Nanobody mutations against a Verrucomicrobium GreA/GreB family elongation factor

The target, a GreA/GreB family elongation factor from Verrucomicrobium: MKSSPLFAISQSDLHTLRTFLEHDDAFNPLDARERGLLVDRLREAKVVDDESKDGLSVAGLQTLVQVEDLSTSPPDRFDFTLVLPHEANFEDDQISILSPLGAAVFGRAAGTQVAMDSPTGTRRLQLLAVFKKAAIH

The starting nanobody, numbered sequentially rather than by an antibody scheme: QVQLVESGGGLVQPGGRLRLSCAASGFISLIKYTQWYRQSPGTERELVAAISSNELVIDYGDSVKGRFTISRDNAKTTVYLEMNSLKPEDTATYYCSAFINKVNYWGRGTQVTVSS

The predicted pose of the binder on its target:
């Protein structure tokens, strides 16, 4: 069943994604399908203020996301950081928002359940928590 | 120690299919990711697909998206690469890799040749 609420995007993430879409070049190409999926997500998104309760709870870019896989017994926990496609490094748990896992959680709030398509069927995940990463080094 | 044995390579026509297997043995509980890489002579080794041991992370190289599928068996000792719509440019030695504690461990590879 499709979740009734639109997925949410913070003001800062909206700006980042729009900039990313404008610079789809040879060094970081999106194919037509990937670009279409991202554009559709942005069109459907509810825009939230970065400092609002909704903005702080949303799985967004550069957030640490904690999930629990309800499809396993006992449920298995996995923590990861959501990133843009060219920043992906799964060995450091940096997961693209266009990957199956990333797409399932991006824009969803902590405390909700989401579905992820996998080769062996649909997986149910519980979003346990979202933490903003310190932005400045 | 982890040992990885690839199998299922061979000669196939363009448009054909193959299924590669990577059987892992030894201290397999430490594996975080299992990956398929490929390499043609004179090129760098390139990632083809990866799957995490919890199966929540699945990734594919751009050139194989939509054509290849990575998966694990129920016993979690074997990782598969289902290759469909094979093209001559898919010709390479395919290597299985296990990522453990920031280090990749490699199998010996299996040859895939796509030619009419």
């Amino acid at each position: 069943m499709k979740s009734s609420p639109l997925f949410a995007i913070s003001q800062s993430d909206l700006h980042t994604l729009r900039t990313f879409l404008e610079h789809d070049d040879a060094f970081n190409p999106l194919d037509a399908r990937e670009r279409g999926l991202l554009v559709d997500r942005l069109r459907e998104a509810k825009v939230v203020d970065d400092e609002s309760k909704d903005g702080l709870s949303v799985a967004g870019l550069q957030t640490l996301v904690q999930v629990e896989d309800l499809s396993t017994s006992p449920p298995d926990r996995f923590d990861f950081t959501l990133v843009l496609p060219h920043e992906a490094n799964f060995e450091d748990d940096q997961i693209s928002i266009l990957s199956p896992l990333g797409a399932a959680v991006f824009g969803r709030a902590a405390g909700t359940q989401v579905a992820m398509d996998s080769p062996t069927g649909t997986r149910r995940l519980q979003l346990l928590a979202v933490f903003k990463k310190a932005a400045i080094h | 120690q982890v040992q990885l044995v690839e199998s299922g390579g061979g000669l196939v026509q363009p448009g054909g299919r193959l299924r590669l297997s990577c059987a892992a043995s030894g201290f397999i509980s430490l594996i975080k990711y299992t990956q398929w890489y490929r390499q043609s002579p004179g090129t760098e080794r390139e990632l083809v697909a990866a799957i995490s041991s919890n199966e929540l992370v699945i990734d594919y190289g751009d050139s194989v998206k939509g054509r290849f599928t990575i998966s694990r068996d129920n016993a979690k000792t074997t990782v598969y690469l289902e290759m469909n719509s094979l093209k001559p440019e898919d010709t390479a030695t395919y290597y299985c890799s296990a990522f453990i504690n920031k280090v990749n461990y490699w199998g010996r590879g299996t040859q895939v040749t796509v030619s009419s």

All structures and binding changes here are computed predictions, not measurements.

Mutant 1. In the A50Y+V57I variant, the predicted interaction with the target is greatly strengthened. Both mutations lie in the binder's CDR2. Tyr50 meets target Phe90 as alanine does, but offers a whole ring. Ile57 keeps valine's contacts with target Phe78 and Ile95 and also reaches Leu101. Binder Phe99 gains contact with Phe90, while binder Tyr33 loses its hydrogen bond to that residue's backbone. Fuller hydrophobic packing probably explains the gain, though this pair cannot apportion the credit. The double mutant becomes the current lead.

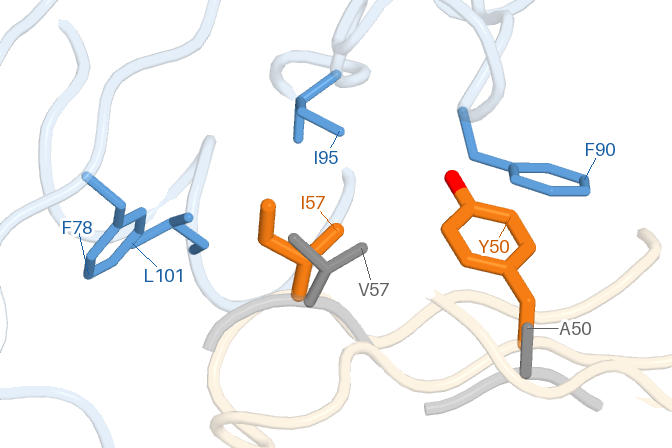
A50Y+V57I, with old side chains in gray, new ones in orange, and target Phe78, Phe90, Ile95 and Leu101 in blue. Dashes in these pictures mark polar contacts in a single prediction; the text goes by what most predictions agree on, which may be fewer bonds.

Mutant 2. Carrying F99Y, the binder is expected to attach about as firmly as the current lead. Either ring at this CDR3 position rests against target Phe90 and Glu91, and the added hydroxyl finds no new partner. Phe99 stays.

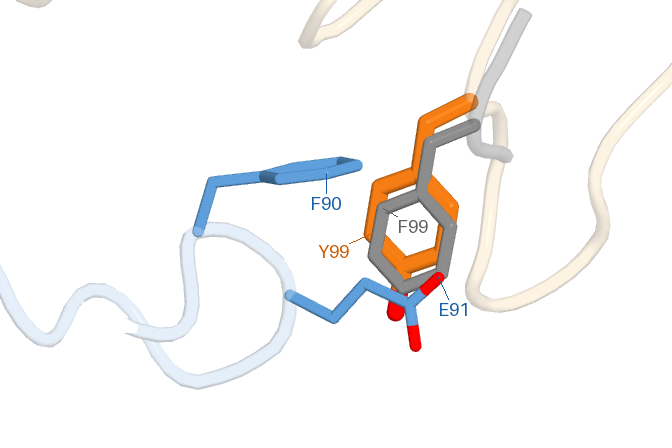
F99Y beside target Phe90 and Glu91.

Mutant 3. According to the model, Y33K likely diminishes binding severely. Tyr33, in CDR1, lies against target Phe90 and hydrogen-bonds to Asp93. Lysine could in principle pair with that aspartate, but the mutant has no reliable predicted placement on the target. The position may need a ring and a polar tip together, and the lead keeps its tyrosine.

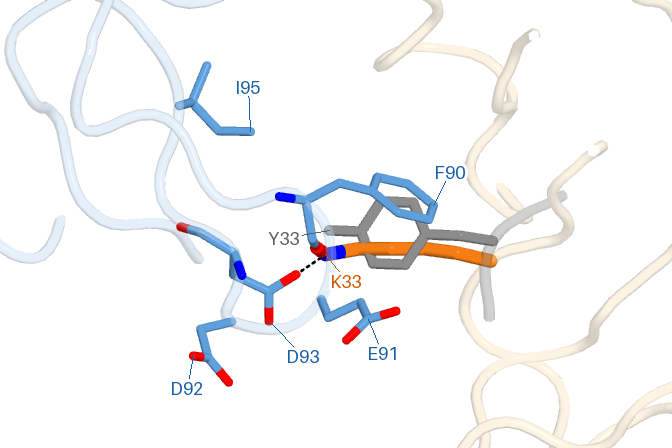
Y33K with target Phe90, Glu91, Asp92, Asp93 and Ile95.

Mutant 4. With K32R+F99L, the modelled interaction is weakened. In CDR1, Arg32 preserves lysine's salt bridge to target Asp93 and adds contact with Phe78. In CDR3, Leu99 touches target Phe90 and Glu91, just as phenylalanine does. These contacts do not explain the loss, which cannot be assigned to either mutation alone. Neither is kept.

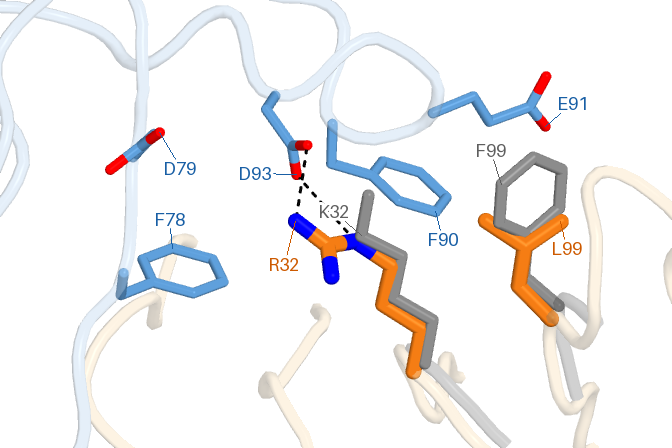
K32R+F99L with target Phe78, Phe90, Glu91 and Asp93.

Mutant 5. A binder carrying I57W is predicted to attach far less firmly. Ile57 sits against the hydrophobic patch formed by target Phe78, Ile95 and Leu101, whereas the tryptophan mutant yields no dependable complex. Tryptophan is also hydrophobic, so its large, rigid ring is the likelier problem. The lead is unchanged.

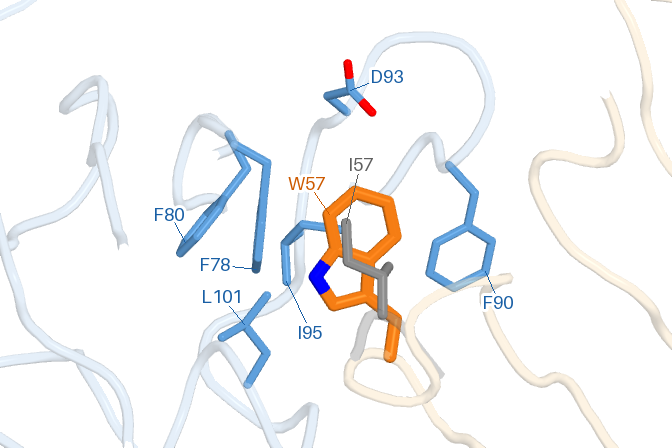
I57W among target Phe78, Phe80, Phe90, Ile95 and Leu101.

Mutant 6. The model suggests that I57M enhances binding. Met57 retains target Phe78 and Ile95 but gives up Leu101, and binder Tyr33 recovers its hydrogen bond to the backbone of target Phe90. A flexible, unbranched side chain may fit this patch in a way that lets neighboring residues settle better. Met57 joins Tyr50 in the current lead.

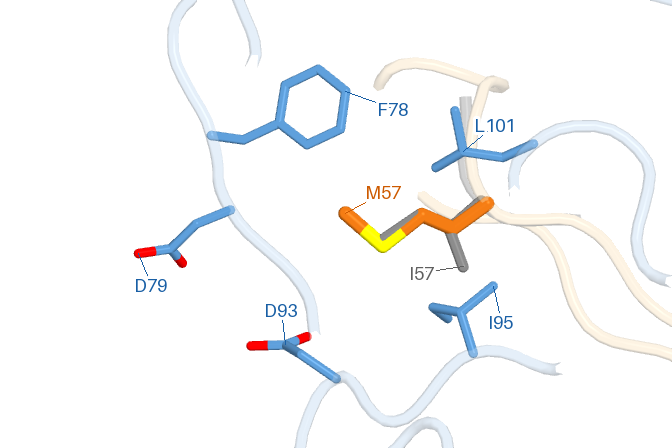
I57M with target Phe78, Ile95 and Leu101.

Mutant 7. In the Y50S variant, the computed interaction is greatly weakened. Serine still touches target Phe90, and binder Met57 and Asp59 now touch it too. However, binder Gln35 loses that contact, and binder Tyr33 loses its hydrogen bonds to target Asp93 and the Phe90 backbone. The ring at position 50 seems to support the arrangement around Phe90 in a way the new contacts cannot replace. Tyr50 is retained.

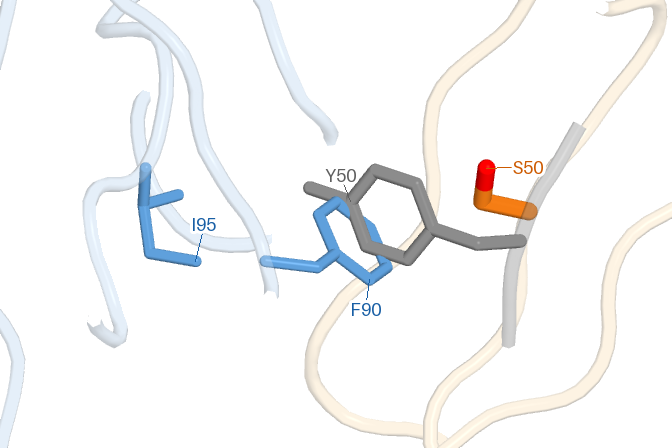
Y50S beside target Phe90 and Ile95.

Mutant 8. Carrying Y33S+E55Y, the binder is expected to hold the target far less firmly. In the lead, Tyr33 packs against target Phe90 and hydrogen-bonds to its backbone and to Asp93, while Glu55 in CDR2 hydrogen-bonds to target Thr120. The mutant cannot be placed with confidence, so its contacts are unknown. Losing Tyr33 is a plausible cause given Y33K, but E55Y may also contribute. Both mutations are dropped.

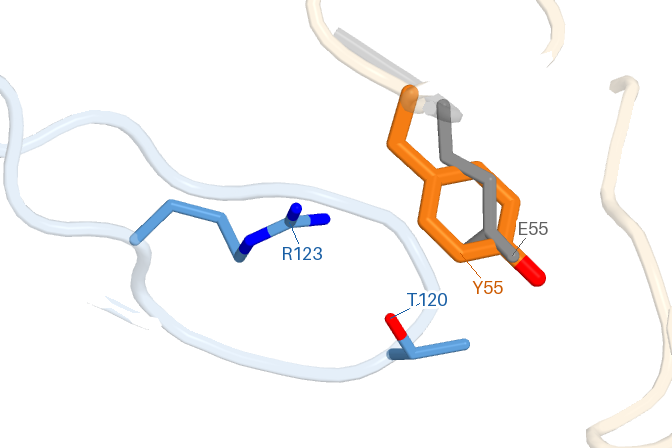
E55Y near target Thr120 and Arg123, with the mutant laid onto the earlier design's pose.

Mutant 9. By the model's account, N104E likely diminishes binding. Asn104 in CDR3 hydrogen-bonds to target Glu91. Glutamate replaces that neutral amide with a negative charge close to Glu91's own, so a favorable pairing probably turns into repulsion. The lead keeps Asn104.

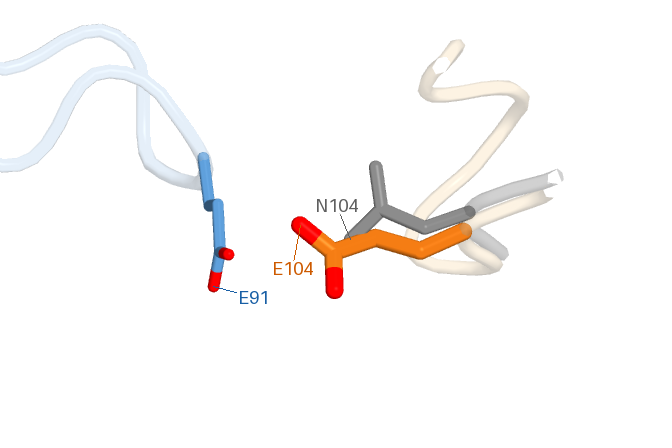
N104E next to target Glu91.

Mutant 10. With F99H, the predicted interaction is weakened. Phe99 contacts only target Glu91 in the current lead, whereas histidine touches both Glu91 and Phe90. Elsewhere, binder Asp62 comes close to the like-charged target Glu34. That repulsion, or the smaller and more polar ring, may outweigh the added contact. The mutation is not kept.

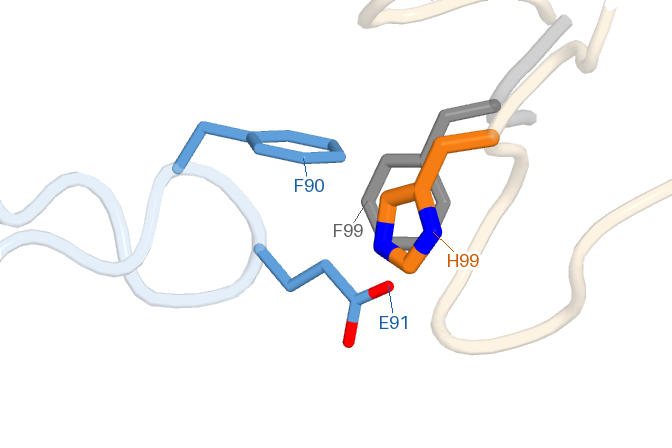
F99H with target Phe90 and Glu91.

Mutant 11. Carrying Y50A, the binder is predicted to attach far less firmly. This restores the starting alanine while leaving Met57 in place, removing the ring that lies against target Phe90. No trustworthy bound arrangement emerges, so there are no new contacts to read. The single reversion does indicate that Tyr50 matters in its own right, and it stays.

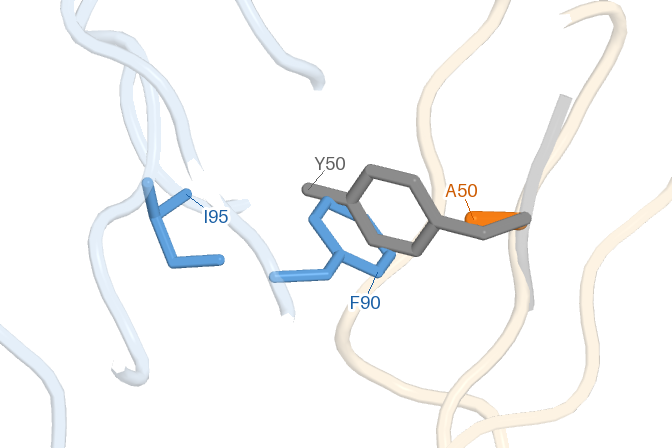
Y50A beside target Phe90 and Ile95.

Mutant 12. The model indicates that I58Y likely enhances binding. Ile58 in CDR2 touches only target Pro119. Tyrosine keeps that contact, extends to Pro100 and Ser118, and hydrogen-bonds to the backbone of Asp117. Binder Met57 also reaches target Leu101. Aromatic rings pack well against prolines, and a polar anchor alongside that packing plausibly accounts for the gain. The current lead now carries Tyr50, Met57 and Tyr58.

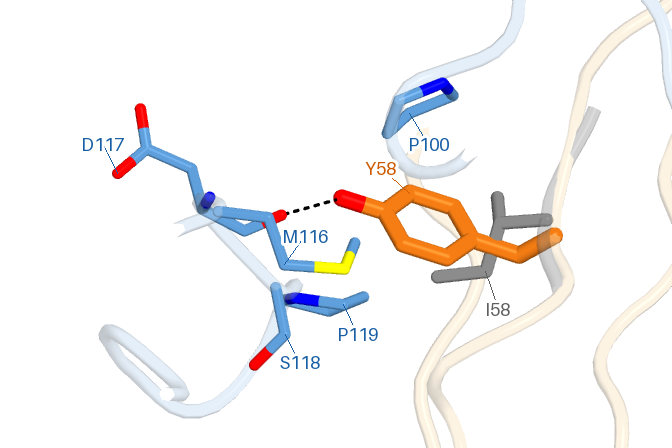
I58Y with target Pro100, Met116, Asp117, Ser118 and Pro119.

Mutant 13. In the I51M variant, the modelled interaction is essentially preserved. Ile51 in CDR2 rests on target Pro119, which methionine only grazes. Loosening this contact costs little, suggesting that it is a minor part of the interface. With no clear gain, Ile51 remains.

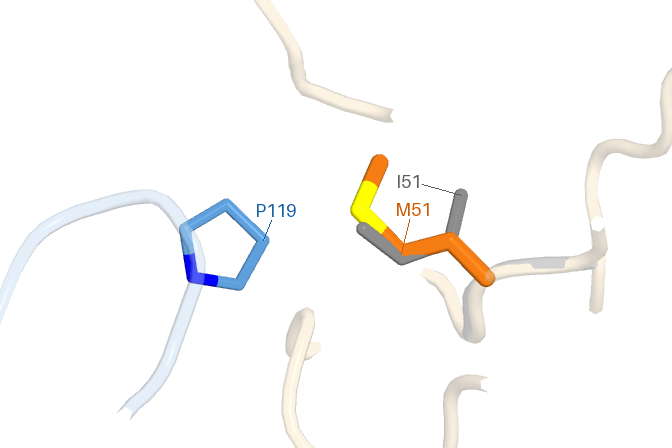
I51M near target Pro119.

Mutant 14. With Y50Q, the binder is expected to attach much less firmly. Glutamine still meets target Phe90, but binder Gln35 and Leu47 lose contact with that residue as binder Met57 and Asp59 gain it. Binder Leu56 also trades target Asp69 for Leu125. A flexible polar side chain appears to be a poor substitute for a broad aromatic face here, even with more reach than serine. The lead stands.

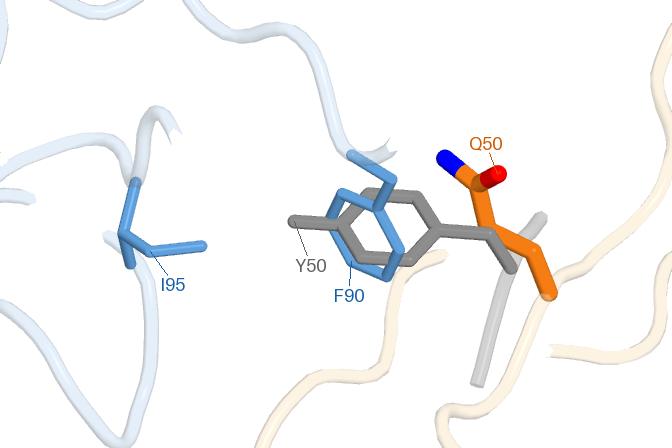
Y50Q with target Phe90 and Ile95.

Mutant 15. From what the model says, L56K+D59Q likely diminishes binding sharply. In the lead's CDR2, Leu56 nestles among target Asp69, Phe78, Met116 and Arg123, and Asp59 touches target Ser99. The mutant's position on the target is too uncertain to interpret. Lysine may be ill suited to a partly hydrophobic site beside an arginine, but its effect cannot be separated from that of D59Q. Neither is carried forward.

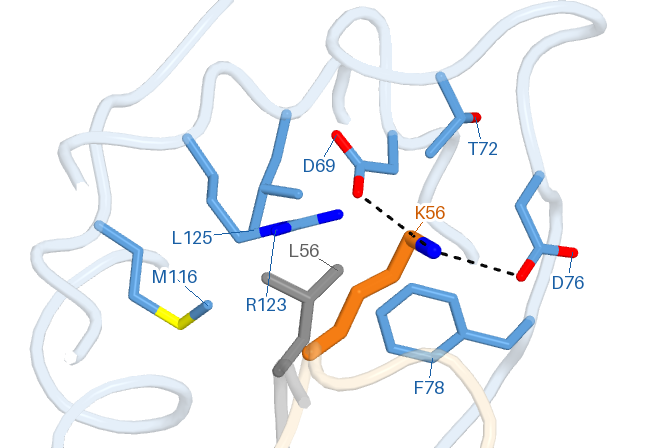
L56K among target Asp69, Phe78, Met116, Arg123 and Leu125.

Mutant 16. When Y50A is made in the lead containing Tyr58, the predicted interaction is weakened. This time the complex can be modelled, with alanine still touching target Phe90. Binder Gln35 loses its contact with Phe90, binder Asp59 gains one, and binder Asp62 approaches the like-charged target Asp31. The penalty is milder than in mutant 11, perhaps because Tyr58 provides another anchor, but Tyr50 is still preferred and is kept.

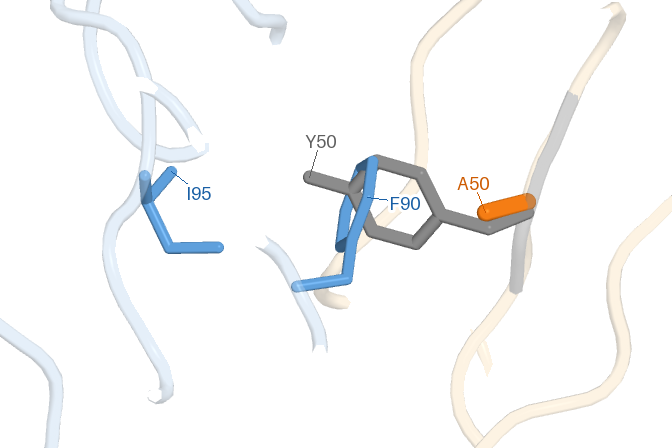
Y50A with target Phe90 and Ile95.

Mutant 17. Carrying D59Y, the binder is computed to attach far less firmly. Asp59 lies against target Ser99, whereas tyrosine finds no consistent partner. Binder Lys102 in CDR3 gains a salt bridge to target Asp92 and a hydrogen bond to the Glu91 backbone, yet these do not compensate. The bulky ring may fit poorly, though the contacts do not explain so large a loss. Asp59 stays.

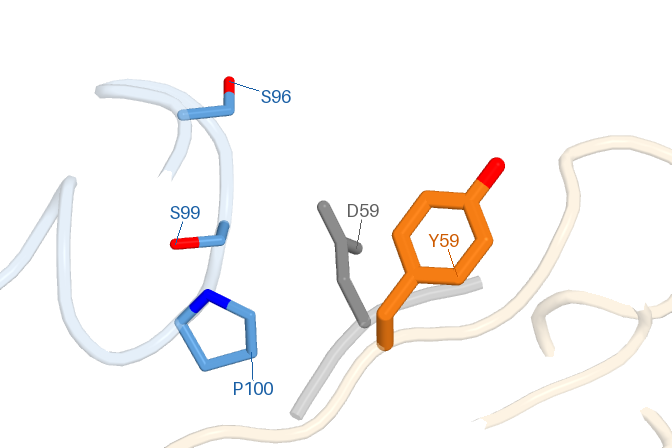
D59Y near target Ser96, Ser99 and Pro100.

Mutant 18. In the model, Y50K likely diminishes binding greatly. Lysine still contacts target Phe90, but the binder shifts. Its Tyr33 loses both hydrogen bonds and its Gln35 leaves Phe90, while its Met57 and Tyr58 pick up target Phe90 and Met116, respectively. The lost contacts match those of Y50S, suggesting that a long charged chain cannot do the ring's job either. The mutation is not adopted.

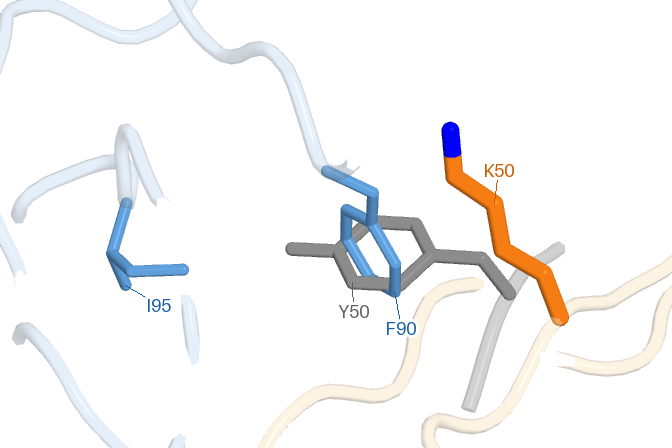
Y50K beside target Phe90 and Ile95.

The best design overall is mutant 12, which differs from the starting nanobody by A50Y+V57M+I58Y. It is predicted to bind far better than the start, and its interface is modelled with confidence.

Its sequence is: QVQLVESGGGLVQPGGRLRLSCAASGFISLIKYTQWYRQSPGTERELVAYISSNELMYDYGDSVKGRFTISRDNAKTTVYLEMNSLKPEDTATYYCSAFINKVNYWGRGTQVTVSS

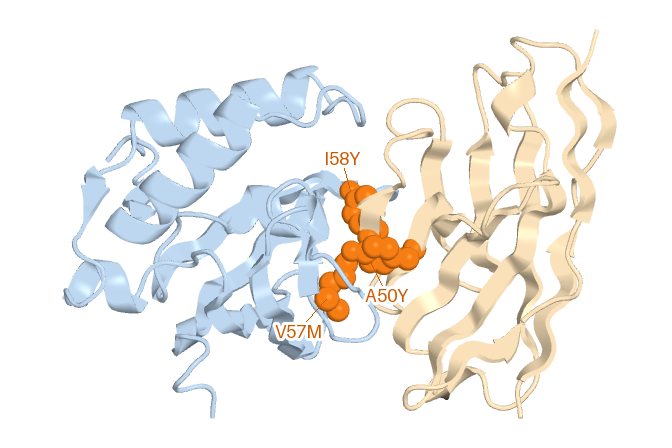
The whole final complex, with the target in pale blue, the binder in pale orange and the side chains of A50Y+V57M+I58Y as orange spheres.

The predictions favor a binder that surrounds target Phe90, here with Tyr33, Gln35, Leu47 and Tyr50. Tyrosine at binder position 50 outperforms alanine, serine, glutamine and lysine, even though each can touch Phe90. Tyrosine at 33 supplies both packing and hydrogen bonds, and both mutants lacking it fare much worse.

In the rest of CDR2, the predictions favor a flexible hydrophobic side chain at 57, with methionine against target Phe78 and Leu101, and a tyrosine at 58 that spans target Pro100 and Pro119 and bonds to the Asp117 backbone. Binder Leu56 and Asp59 are worth keeping, although the evidence for Leu56 comes only from a double mutant. Position 51 tolerates methionine, and position 99 in CDR3 accepts phenylalanine or tyrosine.

Around this core, binder Asn104 hydrogen-bonds to target Glu91, and binder Lys32, Glu55 and Lys65 form modelled salt bridges with target Asp93, Arg123 and Glu34, respectively, though no mutant isolates the value of those bridges. The predictions argue against removing the rings at 33 and 50, and against tryptophan at 57, tyrosine at 59, histidine at 99 or a negative charge at 104 facing target Glu91.